# A nanobody at the strands of ProX

A phenylalanine sat on a strand of the target, with leucines for company and lysines and arginines scattered around it. The target was the prolyl-tRNA editing protein ProX from the Asgard group, and the binder was a nanobody. Nothing here was measured: every structure and every effect on binding was a prediction.

The target sequence: MEPALAAWLEENGVEYKIHTHPAVFTAAEAKIHCSHIPGLHCKNLFLKEKDTENFYLVTIPADQRLDIKSLRSKLKSAHLTFANEEDLEKYLGLTKGAVSPLGLVNDKTNKVVIVLEEIVWEANKVTFHPNINTKTLELSKDSFHRFIKNTGNRLLVLDL

The starting nanobody: QVQLQESGGGLVQAGDSLRLSCAASGRTDGIYLMGWFRQAPGKEREFVAASAKKTYYADSVKGRFTISRNNAKNTVYLQMNSLKPEDTAVYYCVASEADGLFALLLYLDEAYWGQGTQVTVSS

This is the structural model for those sequences.
């Protein structure tokens, strides 16, 4: 885990358990190396409203597929696409790992809107990569809620 | 949601040409990228070509393969010239809400995939 993220979590009183595993690049590899880790496994999609500077980080259970067209309707947004490489680096620090809400510590202007599936927000325990795909953080509900609130980013909890 | 149907695969000799087609149906609004991956026996699926805002080619096929697209028919084509035995693979059509190769590769699990069409190039 990057020292800056670790310091941020400590400074904000966000508790976690950390797990180390081989690098995971695919859902199949995650099933092999991470499925023993307790908590709700999530997938994270970093979306951009086309031709704007409006960004959404969408988190859903890993076994779900996001219906982007339905999300567009719920957000009342223009067409959505995936954010590009430069946006991922700028707002989430992706150069060193997997997309997750933990990357929002890099969003210095709080530009990214956090979109959580209701199940993710209400889960007793969640797991995320801490910007590196060889580690997984295990967070309690209270710790995850504290993390989200302390980012200062706008939050939407939706039934996706 | 989005269904993809490949056609045009077959058995050809080295040096021959072949043209693959892939038609998309269903909820195709918001599909900005269509393209092709391939998987040879015992190997991982690898990128071949994509048509989005730009066109992209794997180095191994540059100059031999040409991707083109008919948006009115929601159809992407792969013209494969100067085929080699190492081009032997199952070719999979892909469609995505990504508008570039980086995002496609990052979110492969969120893309839509065809069932594949076999291309076999004999010596």

Numbering runs sequentially along each chain, with no antibody scheme. That phenylalanine was the target's F82, and the nanobody's CDR3 lay across it and nearby L45, while CDR1 reached toward the target's K69 and K50. Each round made one or more swaps in the incumbent, the best nanobody so far, and was judged against it.

## CDR3 and the central strands

Round 1 swapped D to Q at position 29, D to Y at 99 and E to V at 110, and the predicted consequence for complex formation was a large loss. The binder's D29 had rested against the target's K69, while D99 and E110 had formed salt bridges with the target's K50 and K43. The variant had no reliable pose. Stripping acids from a lysine-rich interface plausibly hurt, but no single swap could be blamed.

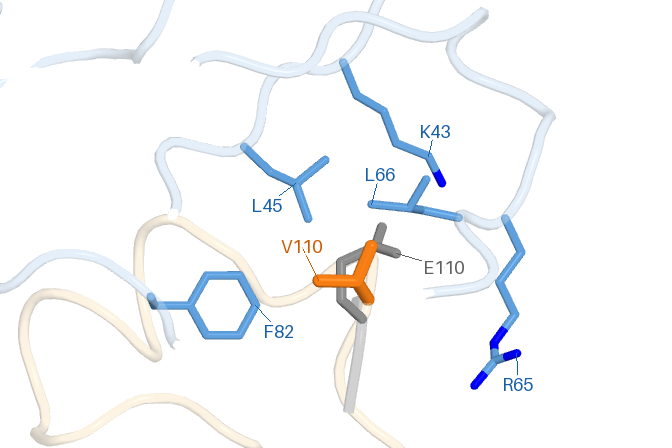
E to V at position 110, with the old side chain in gray, the new one in orange and the target's K43, L45, R65, L66 and F82 in blue. Throughout, dashed lines are the polar contacts of just the one model drawn; the text counts only contacts that most of the models share.

In round 2, Y to K at position 107 sharply decreased the nanobody's predicted affinity. The tyrosine had lain against the target's L45 and F82 and hydrogen bonded to the backbone of N44 and F46. With lysine, the binder could not be placed with confidence. A flexible, charged chain was probably a poor substitute for a ring on this greasy patch, especially near the target's K43.

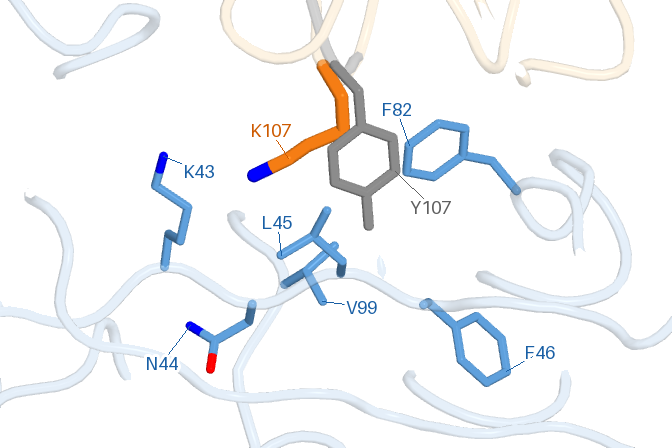
Y to K at position 107, laid onto the earlier design's pose, among the target's K43, N44, L45, F46 and F82.

Round 3 combined D to S at position 99, Y to G at 107 and D to Q at 109, rendering the binder far less potent in the prediction. Again no trustworthy pose emerged. Glycine left nothing to cover the target's L45 and F82, serine could not form a salt bridge with K50, and the acid that had hydrogen bonded to the target's A27 backbone was replaced too.

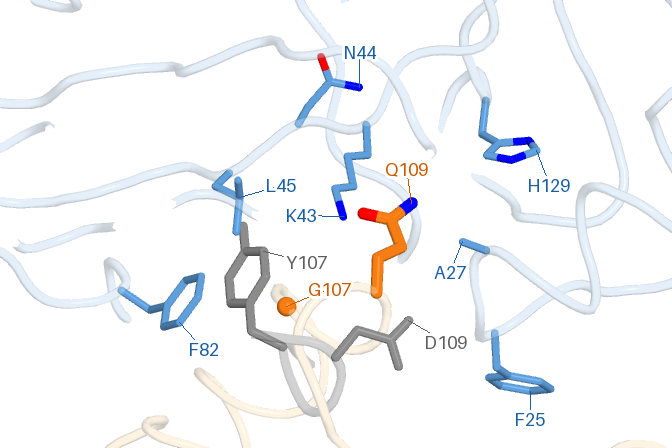
Y to G at position 107 and D to Q at 109, with the target's A27, K43, L45 and F82.

## CDR1 and the lysines at the edge

Round 4 swapped R to Y at position 27, and the computed result was a gain in binding. The arginine had formed a salt bridge with the target's D67, but had also held its positive charge close to K69. Tyrosine gave up the bridge and kept the contact with K69, while the binder's D29 moved off that lysine to hydrogen bond with the target's H79. Removing the repulsion seemed worth more than the bridge. This variant became the incumbent.

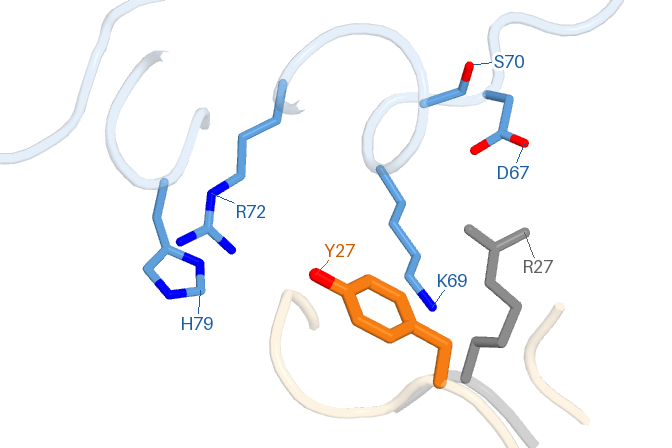
R to Y at position 27, near the target's D67, K69, R72 and H79.

In round 5, Y to I at position 32 and D to R at 109 greatly lowered predicted affinity. The binder's Y32 had touched the target's K50 and T81 and hydrogen bonded to H79 and the L80 backbone. Isoleucine, shorter and without a hydroxyl, kept only T81. The new R109 lay against the target's K43, an unpromising neighbor for a cation, and the binder's D99 lost its hold on K50 and the T81 backbone.

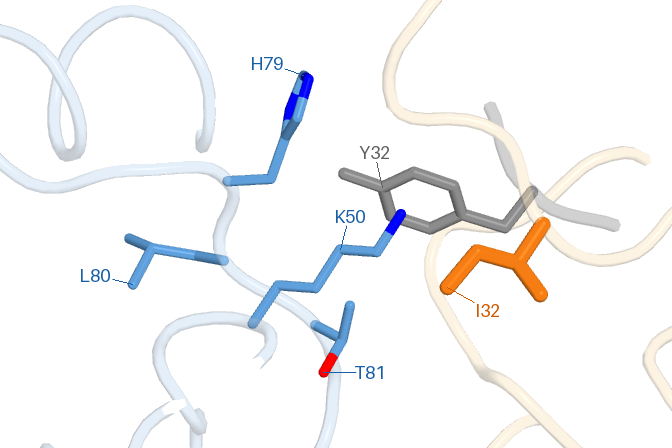
Y to I at position 32, beside the target's K50, H79, L80 and T81.

Round 6 tried Y to R at position 27, K to E at 53 and D to S at 99, which left the binder less potent as modelled. R27 recovered both its bridge to the target's D67 and its uneasy closeness to K69, undoing round 4. S99 kept the backbone hydrogen bond to the target's T81 but lost the K50 salt bridge. Position 53 made no lasting contact with either side chain.

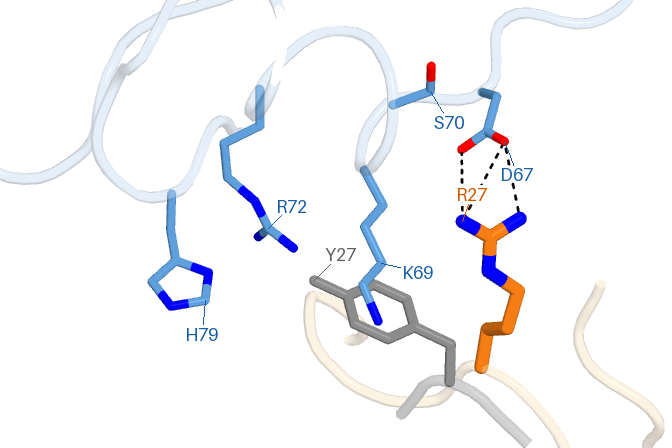
Y to R at position 27, near the target's D67, K69 and H79.

## Between L45 and R65

Round 7 made three conservative swaps, Y to F at position 32, E to D at 110 and Y to F at 112, and the predicted effect on the complex was a loss. Without its hydroxyl, F32 stayed in place but no longer hydrogen bonded to the target's H79 or L80. D110 kept the salt bridge to the target's K43 but, one carbon shorter, fell short of L45 and F82. F112 only grazed the target's R65, where tyrosine had rested against it. Any of these could have contributed.

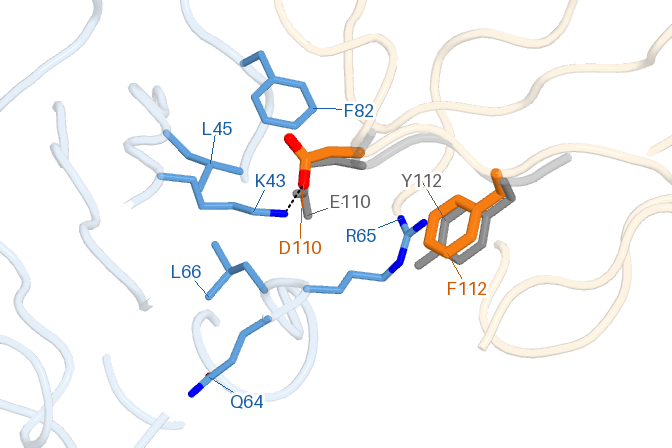
E to D at position 110 and Y to F at 112, with the target's K43, L45, R65 and F82.

In round 8, E to L at position 110 cut predicted affinity steeply. Glutamate had laid its carbon chain against the target's L45 and F82, with its charged tip at K43 and a backbone hydrogen bond to R65. Leucine might have seemed suited to those hydrophobic neighbors, yet it yielded no dependable pose. The position appeared to need a polar tip as well as a greasy stem.

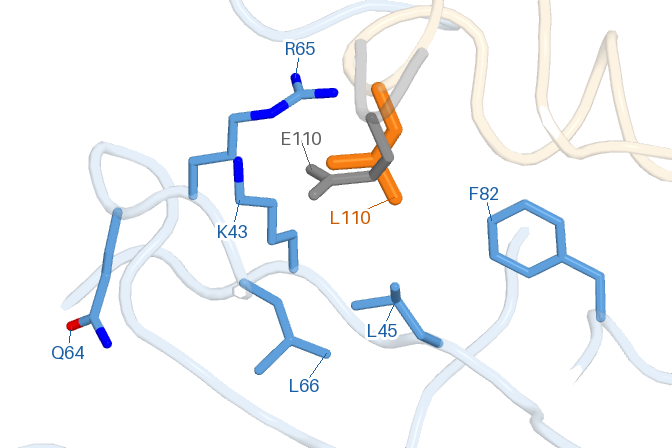
E to L at position 110, among the target's K43, L45, R65, L66 and F82.

Round 9 paired Y to W at position 107 with E to Q at 110, and the binder came out more potent in the prediction. The larger ring kept the target's L45, F82 and the N44 backbone hydrogen bond, and now lay against F46 in place of bonding to its backbone. Glutamine lost the salt bridge to the target's K43 but added contact with L66, including a hydrogen bond to its backbone.

The binder's D109 took over the K43 bridge and Y112 gained a hydrogen bond to the target's R65, although CDR1 gave up some polar contacts. The credit could not be divided between the swaps, and both entered the incumbent.

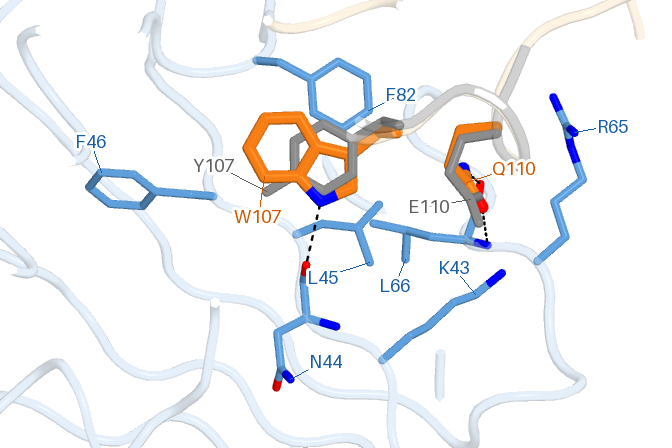
Y to W at position 107 and E to Q at 110, with the target's K43, N44, L45, F46, L66 and F82.

## From H79 to the L88 helix

Round 10 swapped Y to L at position 32 and F to N at 102, with a large computed loss in binding. L32 still touched the target's K50 and H79, but lost T81 and the hydrogen bond to H79. F102 had rested on the target's N84, E85 and L88, at and beside a helix, whereas the small, polar asparagine found no stable partner. The binder's L106 picked up contacts nearby, evidently not enough, and D99 lost its bridge to the target's K50.

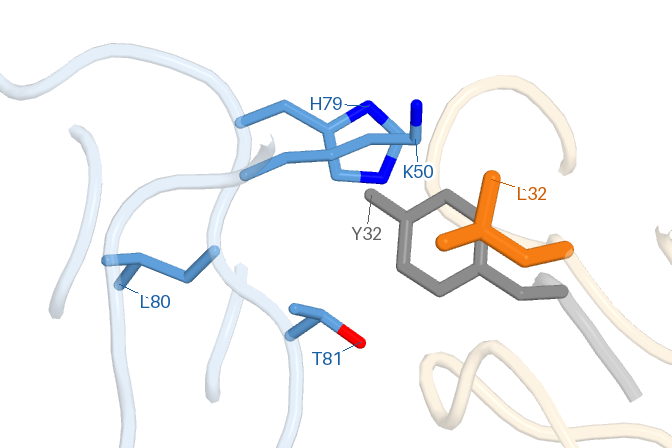
Y to L at position 32, beside the target's K50, H79 and T81.

In round 11, D to N at position 29 and S to D at 96 strongly reduced predicted affinity. N29 lost the aspartate's contact with the target's H79, while position 96 only brushed F82 before and after. The binder's Y32 slipped off the target's K50 and T81, and E97 lost its backbone bond to T81 while gaining a salt bridge with R65. The loops seemed to have shifted, but the contacts did not reveal which swap was responsible.

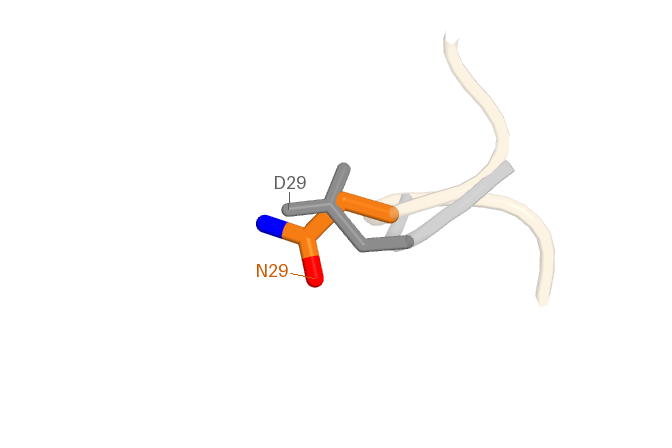
D to N at position 29, with the old binder laid onto the new pose and no target residue close enough to draw.

Round 12 swapped W to R at position 107, making the binder much less potent as modelled. Arginine still reached the target's F82, but lost L45, F46 and the N44 backbone bond, and it put a positive charge beside K43. As with lysine, the likely problem was trading a broad ring for a cation next to another cation.

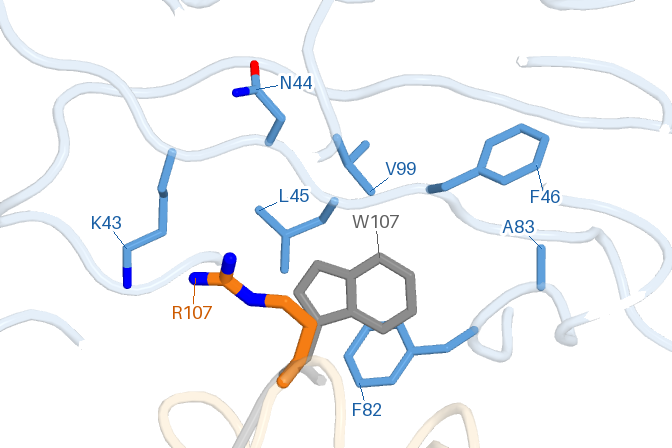
W to R at position 107, among the target's K43, N44, L45, F46 and F82.

Round 13 brought K to E at position 53, G to A at 100 and L to Q at 106, and the predicted consequence was a gain. E53, in CDR2, now formed a salt bridge with the target's K50, though it also sat near the acidic D51. Leucine 106 had only skimmed the surface, whereas glutamine hydrogen bonded to the backbone of the target's G97. A100 made no steady contact, and the binder's F102 added one with the target's K96. All three swaps were carried forward, with their individual shares unknown.

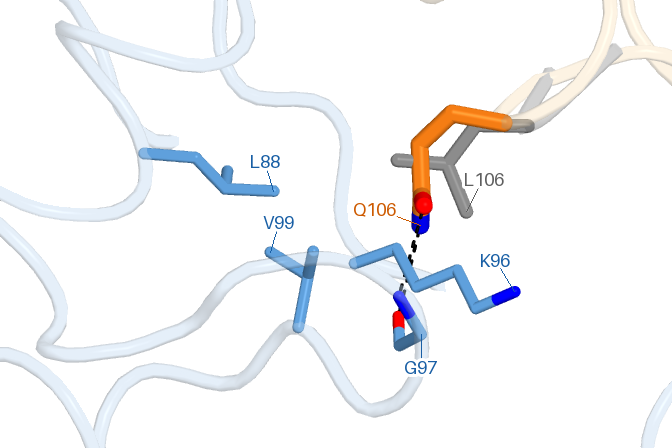
L to Q at position 106, near the target's L88, K96, G97 and V99.

## Around K50 and F82

In round 14, Y to I at position 32, D to N at 99 and Q to R at 110 severely decreased predicted affinity. No credible pose remained. The swaps removed the hydroxyl that bonded to the target's H79 and an acid paired with K50, and introduced a bulky cation near the target's K43 and R65. Each was a plausible culprit.

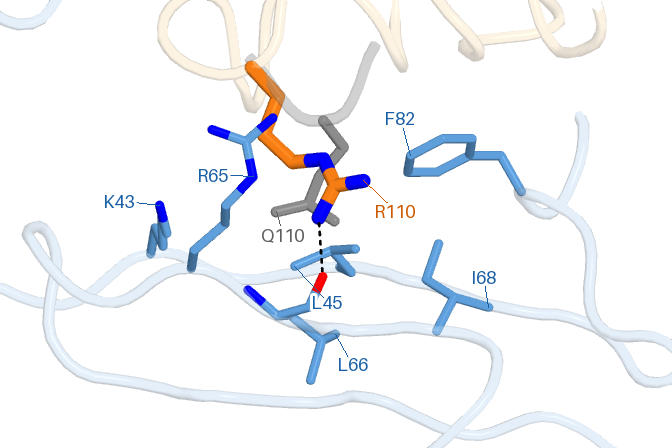
Q to R at position 110, with the target's K43, L45, R65, L66 and F82.

Round 15 swapped E to K at position 53, A to G at 100 and W to Y at 107, rendering the binder far less potent in the prediction. K53 lost the bridge to the target's K50, and position 100 still had no regular partner. Tyrosine retained the target's L45 and F82 and bonded to the F46 backbone, but gave up the N44 bond and the tryptophan's wider reach across F46 and L88. This fitted a preference for the larger ring without isolating it.

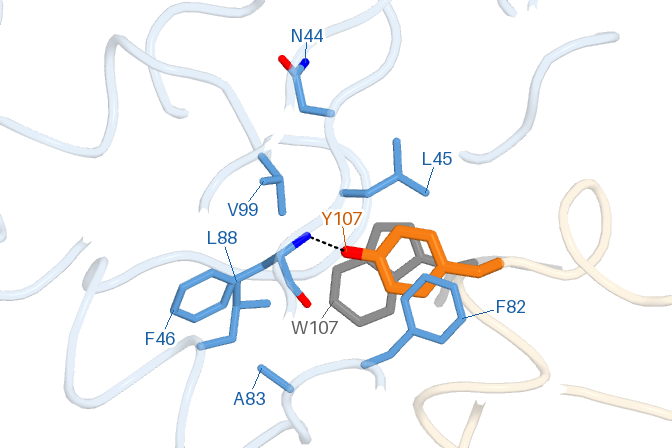
W to Y at position 107, among the target's N44, L45, F46, F82 and L88.

Round 16 tried Y to A at position 32, F to L at 102 and A to L at 111, and the modelled effect on complex formation was a heavy loss. The nanobody had no convincing placement. It had shed the ring lying against the target's K50 and T81 and the ring spanning N84, E85, L88 and K96, while adding bulk where alanine had just grazed R65. The causes could not be separated.

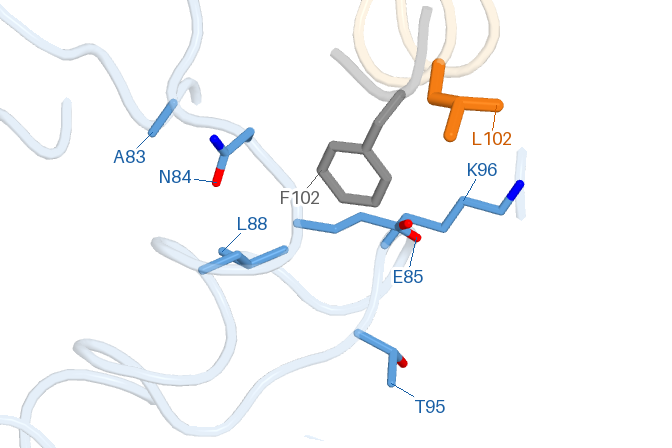
F to L at position 102, beside the target's N84, E85, L88 and K96.

In round 17, E to D at position 53 left predicted affinity essentially unaltered, and the incumbent stayed. The shorter acid lost the salt bridge with the target's K50, but also escaped the like charge of D51. Either those effects cancelled or neither mattered much, which cautioned against crediting that bridge for round 13.

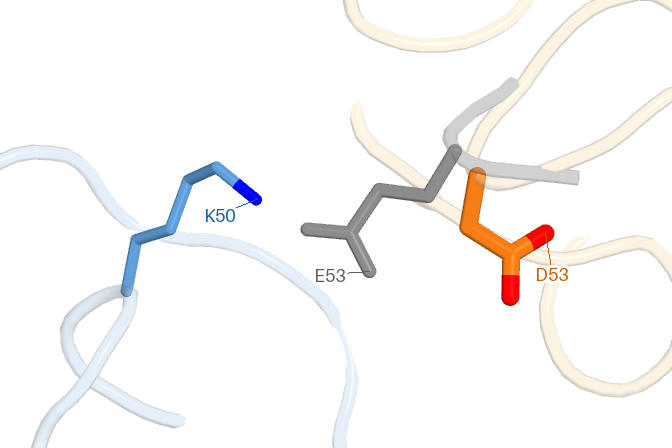
E to D at position 53, with the target's K50.

## The whole interface

The best design was the one from round 13, carrying Y27, E53, A100, Q106, W107 and Q110. It had a confidently modelled interface and was predicted to bind far better than the starting nanobody.

Its sequence: QVQLQESGGGLVQAGDSLRLSCAASGYTDGIYLMGWFRQAPGKEREFVAASAEKTYYADSVKGRFTISRNNAKNTVYLQMNSLKPEDTAVYYCVASEADALFALLQWLDQAYWGQGTQVTVSS

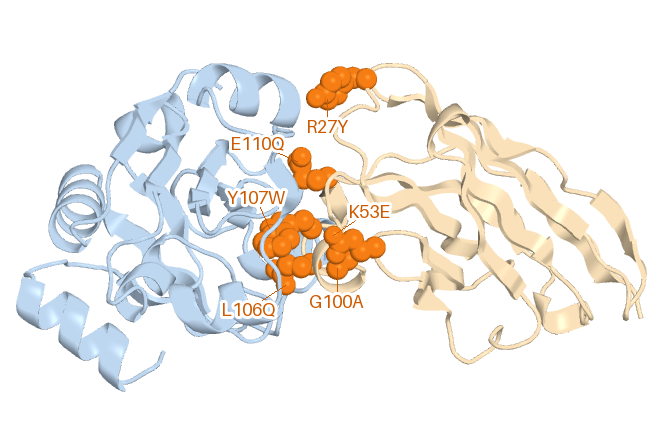
The final complex, with the target in pale blue, the binder in pale orange and the side chains that differ from the start as orange spheres.

The predictions favored a large aromatic at binder position 107, covering the target's L45, F46 and F82 and bonding to the N44 backbone. At binder position 110 they favored a polar side chain of glutamine's length, able to lie along L45 and F82 and reach the L66 backbone. Around this core, the favored design held a tyrosine at 32 for the target's H79 and T81, a phenylalanine at 102 for the L88 helix, and acids at 99 and 109 for K50 and K43, although these positions were only tested alongside other swaps.

At the edges, the predictions preferred tyrosine to arginine at binder position 27, beside the target's K69. Glutamine at 106 came with a gain, and position 53 accepted either acid. The clearest things to avoid were positive charge at 107, next to the target's K43, and a purely hydrophobic side chain at 110. More tentatively, the predictions disfavored giving up the rings at 32 and 102 or the acid at 99.